Substitutions in a nanobody against an archaeal ABC transporter protein

The target was a branched-chain amino acid ABC transporter ATP-binding protein from Archaea.

Target sequence: MTDRDQADATSDHPPEAEGADGVVVENVDVAYGDLQVLWDVSLEIAAEDRIVALVGPNGAGKTTLLKTISGLLRPTDGRIELFGTDSADLSPAEIVRRGFVHVPEARNLFTEMSVQENLQMGAYTTREQYQETLADVYNVFPVLEERADQAAGTLSGGEQQMLAIGRGLMARPRILALDELSVGLAPQLTERVFRKVDDISDEVTVLLTEQHVTEALELADRAFLLENGRVVAEGSGDYLLESEHIREAYLRG

Starting nanobody, numbered sequentially rather than by an antibody scheme: QVKLEESGGGSVQTGGSLRLTCAASGRTDDIYIVGWFRQAPGKEREFVSGINLRTGIKGYADSVKGRFTISRDNAKNTVDLQMNSLKPEDTAIYYCAAVDLNRGNIFGFEIDYWGQGTQVTVSS

Predicted complex (target, then binder):
Amino acid sequence: MTDRDQADATSDHPPEAEGADGVVVENVDVAYGDLQVLWDVSLEIAAEDRIVALVGPNGAGKTTLLKTISGLLRPTDGRIELFGTDSADLSPAEIVRRGFVHVPEARNLFTEMSVQENLQMGAYTTREQYQETLADVYNVFPVLEERADQAAGTLSGGEQQMLAIGRGLMARPRILALDELSVGLAPQLTERVFRKVDDISDEVTVLLTEQHVTEALELADRAFLLENGRVVAEGSGDYLLESEHIREAYLRG
Amino acid sequence: QVKLEESGGGSVQTGGSLRLTCAASGRTDDIYIVGWFRQAPGKEREFVSGINLRTGIKGYADSVKGRFTISRDNAKNTVDLQMNSLKPEDTAIYYCAAVDLNRGNIFGFEIDYWGQGTQVTVSS
């Protein structure tokens, strides 16, 4: 039994329903009033995926899609299935309880509180379970444990990003959606954060949104390119890096 | 919807104590975090203390640790802030705030509801 299999056996394993492995987005349209932002979007995140990337330029609809999966926006057409249940039947709170957690671009840390207190505010489990979860987060981000008692505002930007990710992990997600992690980070810090995302993906399926296409594709097992609210390409990260569309639009310039 | 009403503000001398109460009414079942913020004249609103209603875990800004205690009363559906050893620097309007699991992105910790505020004044 691998470490991954052992961790899965000890964490959380609700009974599987038919089609219960992950997230299925089928022909989804989303609009803000008269302004349609997503057009006939279809994609799938499976339980066996480690890192799925949703890439594309700013304004392509990536955050709108994450909010729609999270239940904060409703599709105007199409459907989303979360872990075997139609999202139309679920509140945002029920979606989180089923294991879809969205860490947004804005970190909104309680900068006057300690690092540990910030992490603990994300907890969604009982007192006994959150201690184990906190220990797991510290294993992923040892620097947060080292600085557990200091005010979150004293952390570097990369450490604050790790704290925001850790706070999302405190909810014990099945799928952790990370929205534009690299915004505002120097390249060296971005690389460090992405390595931690790769580590996390051994235990939790990660949905990563990025406008820096190359870096995200290098990390991802599977990826979807979103442009003007439409999925215009999909495949493995490596396949997309070599595709004519990606090379002409994002790599040549 | 959710309505937050603060009470318990007032004037006190340095070293004194006050107890603020935030009463929540409406659909409160999915309120995730209740917190206290304050805003002194000419300053930005700042976090004071919060409680995660799922776990009972509490957090405090460094400036109030050891002096302020946040607690909840589930029977009354209230969250209290006990403020001891008050200093002139604690003078501010104190606001109750809540994060709703169903209204905002909870892992962005956006505040979905604010109370109207209650004045706390600490004189020398």

All structures and binding changes here were predicted by computation, not observed in an experiment.

The first mutant, N102D in CDR3, was predicted to bind less well than the starting design, which served as the reference. The asparagine had hydrogen-bonded to target S91 and the backbone of A93, and rested against P92. Aspartate, whose charged side chain normally cannot donate a hydrogen bond, kept only the bond to A93.

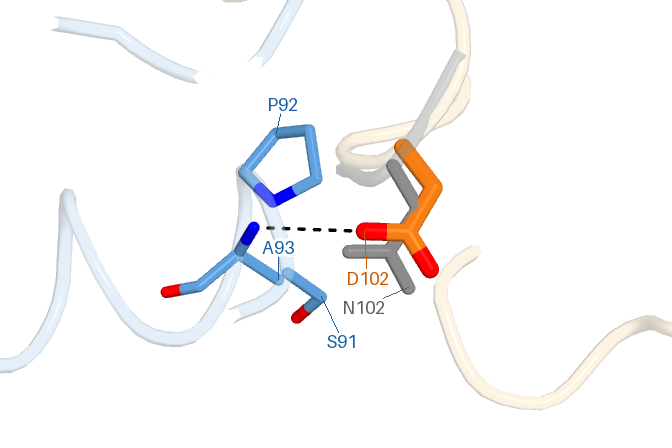
N102D beside target S91, P92 and A93, with the old side chain gray, the new one orange and target residues blue. In every panel, a dashed line is a polar contact in that particular model; only those that persist from model to model count as bonds in the text.

Y32F in CDR1 brought a predicted increase in binding and became the reference. The tyrosine had hydrogen-bonded to the backbone of target G122 and A123. Phenylalanine gave up those bonds but stayed against target Y124, while binder F107 picked up target G122. The ring apparently mattered more than the hydroxyl, whose bonds may not have repaid the cost of leaving water.

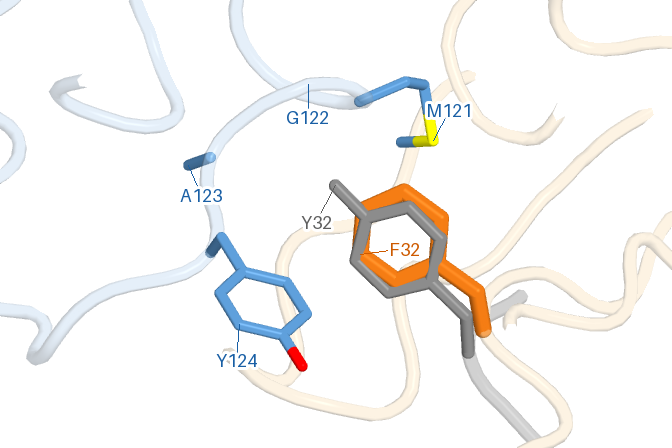
Y32F with target M121, G122, A123 and Y124.

For N52V, L101I and N105L together, predicted binding was far lower. In CDR2, valine touched target M121 but could not reproduce the asparagine's hydrogen bonds to the M121 and A123 backbone, and binder T55 lost target A123. In CDR3, I101 kept the leucine's contacts with target A93 and Y124, while L105 only grazed P104, where the asparagine had packed. The missing backbone bonds were a plausible cause, though this mutant could not separate the substitutions.

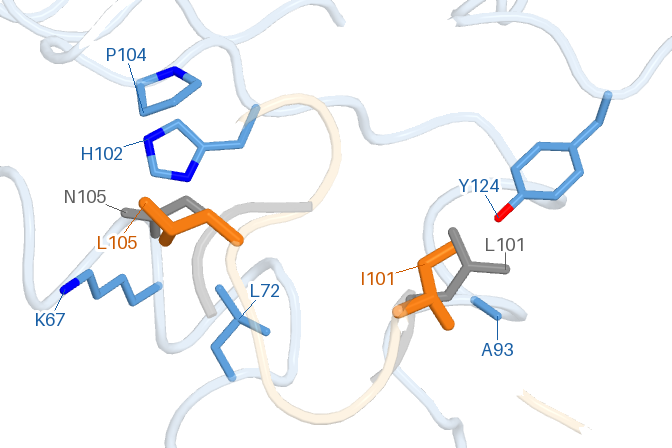
L101I and N105L with target K67, L72, A93, H102, P104 and Y124.

The CDR3 combination of N102I, G108S and F109Q came out far below the reference in predicted binding. The model could not place this mutant reliably, so its contacts were unknown. In the reference, N102 met target P92 and A93, the G108 backbone bonded to target N108, and F109 lay against target F110, M121 and R167. Putting polar glutamine in that largely greasy site may have been costly, but any of the substitutions could have contributed.

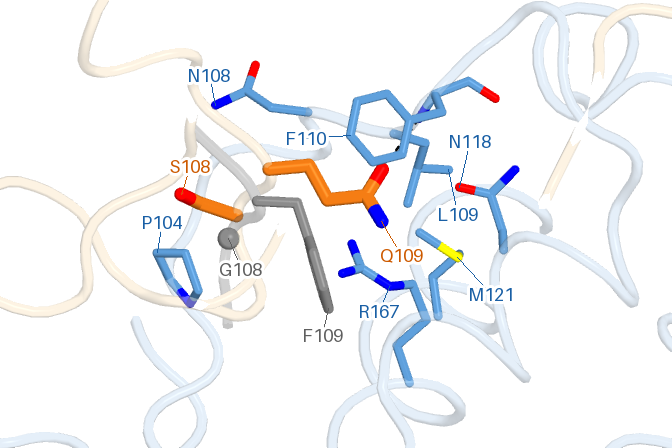
F109Q and G108S with target P104, N108, L109, F110, N118, M121 and R167.

N102D, now on the Y32F background, gave a predicted decrease in binding. This time both asparagine and aspartate packed against target P92 and bonded to the A93 backbone. The contacts did not explain the drop, though a charge held near the interface may have carried a cost.

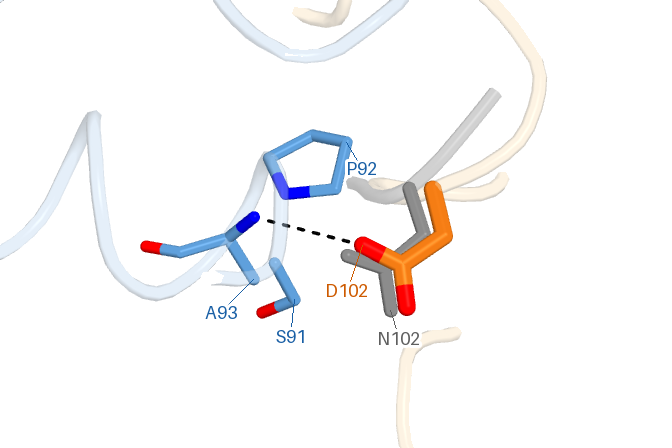
N102D on the Y32F background, with target S91, P92 and A93.

With I57F in CDR2, predicted binding was higher, and this mutant became the reference. Isoleucine had touched target Q120 and Y130, and the larger ring reached A123 and R127 as well. Binder N52 gained a hydrogen bond to the target's Q120 backbone, the T55 backbone gained one to target R127, and framework A61 met target E112. The ring seemed to fill available space and help seat the surrounding loop.

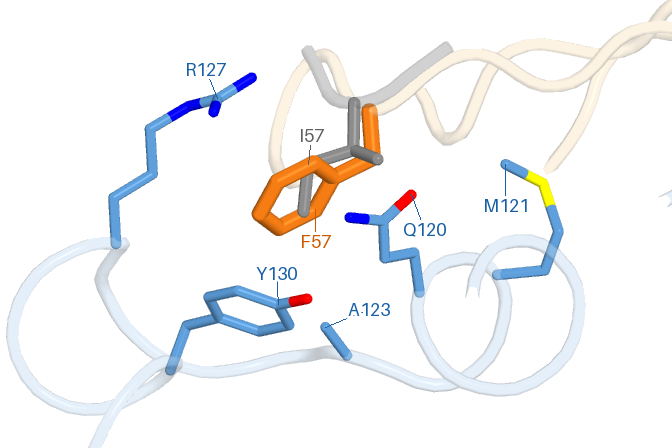
I57F with target Q120, M121, A123, R127 and Y130.

The model placed T55L, N102D and D112S together above the reference, and all three were carried forward. In CDR2, leucine kept the backbone bond to target R127 and packed on A123 and R127, where threonine had packed on A123 and Y124. D102 kept the asparagine's contacts, and binder position 112 in CDR3 had no lasting target contact with either side chain.

Around them, binder F32 reached target A123, R54 bonded to the T125 backbone and moved away from the like-charged R97, and N105 bonded to the H102 backbone. Binder F57 gave up target A123 and R127. Since N102D alone had twice been unfavorable, the gain probably came from the leucine, the serine or the combination.

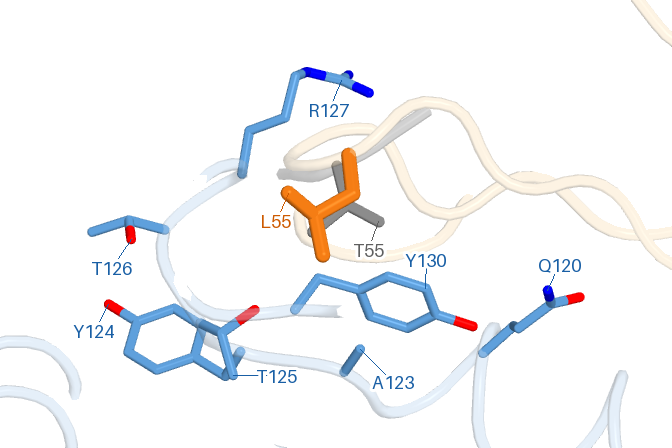
T55L with target Q120, A123, Y124, T125, T126, R127 and Y130.

R54Y in CDR2 produced essentially no predicted change in binding, so the reference stayed. Tyrosine packed on target Y124 as arginine had, but lacked its hydrogen bond to the T125 backbone. That bond seemed dispensable, or else the ring made up for it.

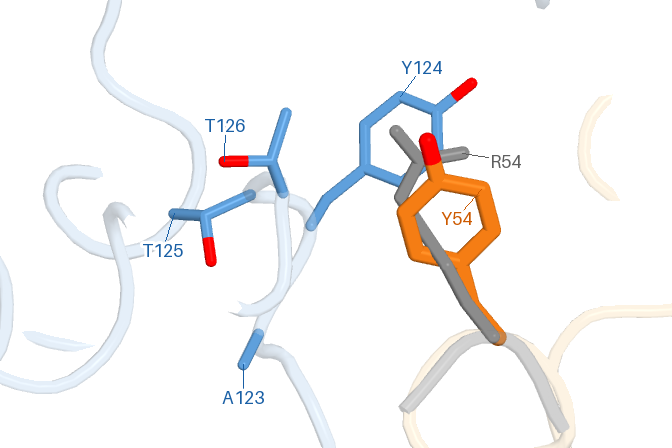
R54Y with target A123, Y124, T125 and T126.

For G59D, also in CDR2, predicted binding was far lower. Glycine had only brushed target M113, E117 and M121. Aspartate pressed against all of them, putting its negative charge beside that of E117, and binder A61 lost target E112. Crowding, made worse by repulsion, was the likely explanation.

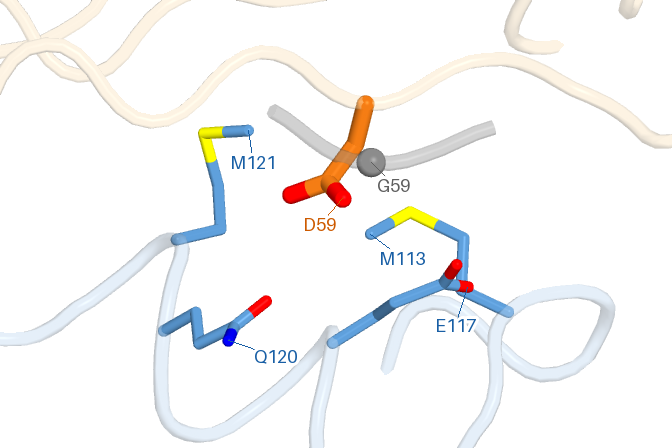
G59D with target M113, E117, Q120 and M121.

F32V, G59N and L101W together ranked far below the reference in the predictions. Valine lost the ring's hold on target G122, A123 and Y124. N59 occupied the same spot that aspartate had, without the charge, and W101 added target V96 to the leucine's contacts. Binder N52 also stopped packing on target M121, and R54 lost its T125 bond and neared R97. The result fitted a need for a ring at 32 and for room at 59, without isolating either.

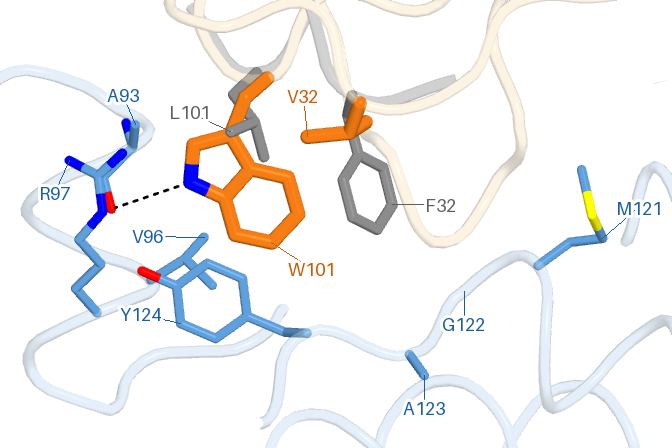
L101W and F32V with target A93, V96, R97, M121, G122, A123 and Y124.

F57L, K58R and L101F brought no clear change in predicted binding and were not kept. L57 still met target Q120 and Y130, R58 in CDR2 remained as peripheral as the lysine, and F101 added target V96. Binder F32 lost target A123, and D102 lost its bond to A93. These positions appeared tolerant of similar side chains, although gains and losses could have cancelled.

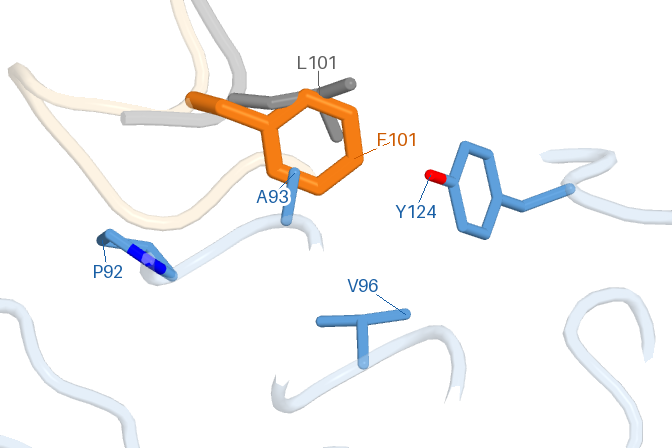
L101F with target P92, A93, V96 and Y124.

With G50W in CDR2, binding was predicted to be lower. Glycine had scarcely reached target M121, whereas tryptophan packed on M113, Q120 and M121. In exchange, binder F32 lost target A123, framework F47 lost F110, and N52 lost its packing on M121. The added bulk probably displaced neighbors that were already well seated.

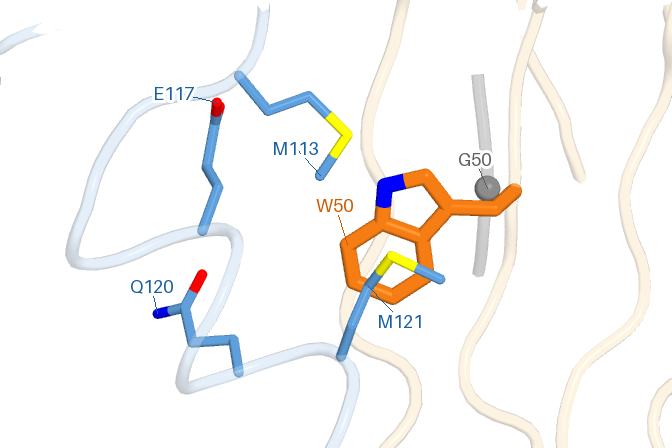
G50W with target M113, E117, Q120 and M121.

The model put N52S, D102L and G108K together far below the reference. The shorter serine lost the asparagine's bonds to the backbone of target Q120, M121 and A123. L102 kept target P92 but not the A93 bond, and K108 packed on target P104 and N108 without glycine's backbone bond. Binder F32 also came away from target G122 and A123. Hydrogen bonds vanished at every substituted site, so no single one could take the blame.

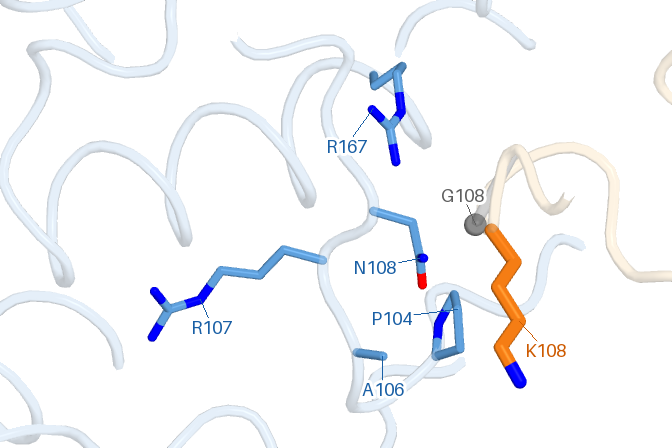
G108K with target P104, A106, R107, N108 and R167.

N52P alone caused a large predicted decrease in binding. Proline still touched target M121 but had no donor for the backbone of Q120, M121 and A123. Binder F32 lost target G122 and A123, and R54 lost its T125 bond, while new packing by binder I33, F47 and L55 evidently did not compensate. Proline may also have distorted CDR2, but as with valine and serine, the drop coincided with losing the asparagine's bonds.

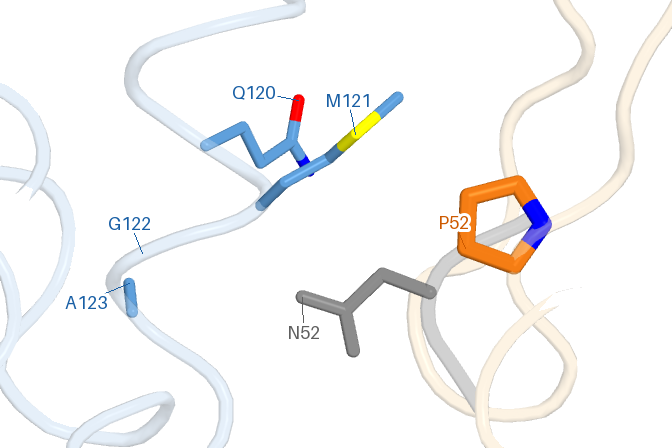
N52P with target Q120, M121, G122 and A123.

For G108T, predicted binding was lower. Threonine preserved the backbone bond to target N108 and added packing on P104. Farther away, however, binder F32 lost target A123, L55 traded packing on R127 for T125, and R54 lost its T125 bond and approached R97. A side chain here may have shifted how the whole nanobody sat.

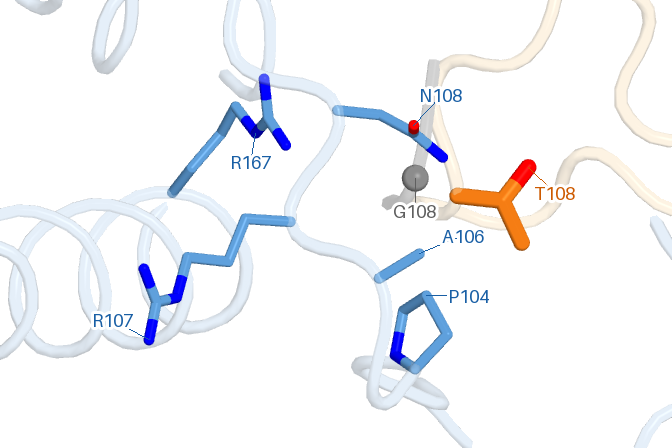
G108T with target P104, A106, R107, N108 and R167.

F32G, G50L and L55N together fell below the reference in the predictions. Glycine left no stable target contact at 32. L50 reached target F110, M113 and M121, and N55 replaced the leucine's packing with a hydrogen bond to the target's A123 backbone, keeping the backbone bond to R127. The new contacts apparently did not offset the missing ring or added bulk at 50, though the individual effects were unresolved.

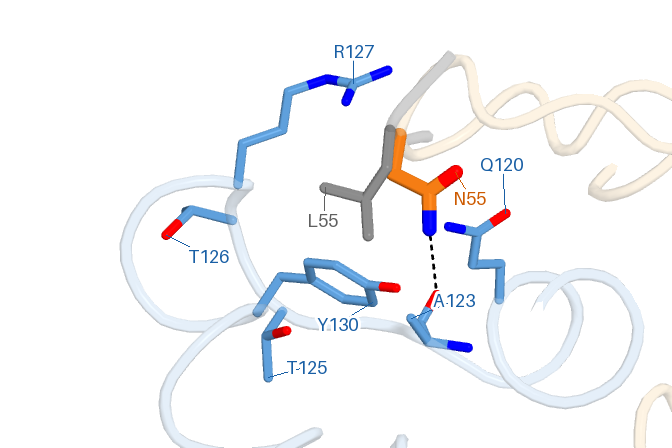
L55N with target Q120, A123, T125, T126, R127 and Y130.

I33G, N52R and N105L gave a large predicted decrease in binding, with no trustworthy bound structure. In the reference, I33 in CDR1 packed on target M121, N52 bonded to the backbone around it, and N105 bonded to target H102 and touched P104. Disturbing both sites at once may have removed too much support, but there were no reliable new contacts to check.

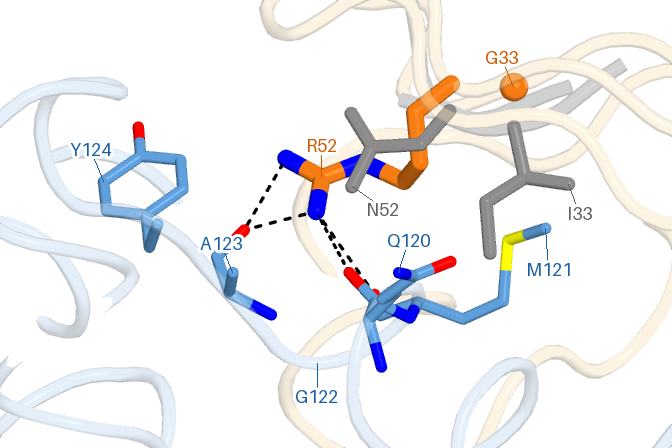
N52R and I33G with target Q120, M121, G122, A123 and Y124.

The best design overall carried Y32F, T55L, I57F, N102D and D112S. It was predicted to bind far better than the starting nanobody, with a confidently modelled interface.

Final sequence: QVKLEESGGGSVQTGGSLRLTCAASGRTDDIFIVGWFRQAPGKEREFVSGINLRLGFKGYADSVKGRFTISRDNAKNTVDLQMNSLKPEDTAIYYCAAVDLDRGNIFGFEISYWGQGTQVTVSS

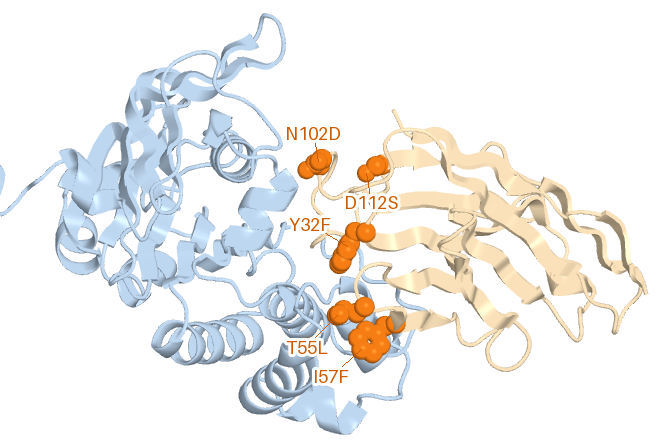
The final complex, with the target pale blue, the binder pale orange and side chains that differ from the start as orange spheres.

Against this target, the predictions favored a binder that grips the stretch from target Q120 to Y130 with asparagine at 52, bonding to exposed backbone, and hydrophobic side chains around it. Phenylalanine was favored at binder 32 and 57. Leucine at 55 belonged to a favorable combination, and leucine at 57 to a neutral one. Binder 54 accepted arginine or tyrosine, and 101 seemed to accept leucine or phenylalanine.

The rest of the modelled interface relied on binder F107 against target V96, V101, G168 and A171, F109 against F110, M121, G122 and R167, and N105 bonding to H102. Binder I33 and F47 added packing, the D62 backbone bonded to target E112, and K65 formed a salt bridge with target E117. None of these was tested alone, so keeping them is the cautious choice.

The predictions argued against replacing binder N52, stripping the ring from 32, or adding side chains to the glycines at 50, 59 and 108, especially an acid facing target E117. They also disfavored aspartate at 102 on its own, despite its place in the best design. Extra contact tended to be favored only where the neighboring loops kept their hold on the target.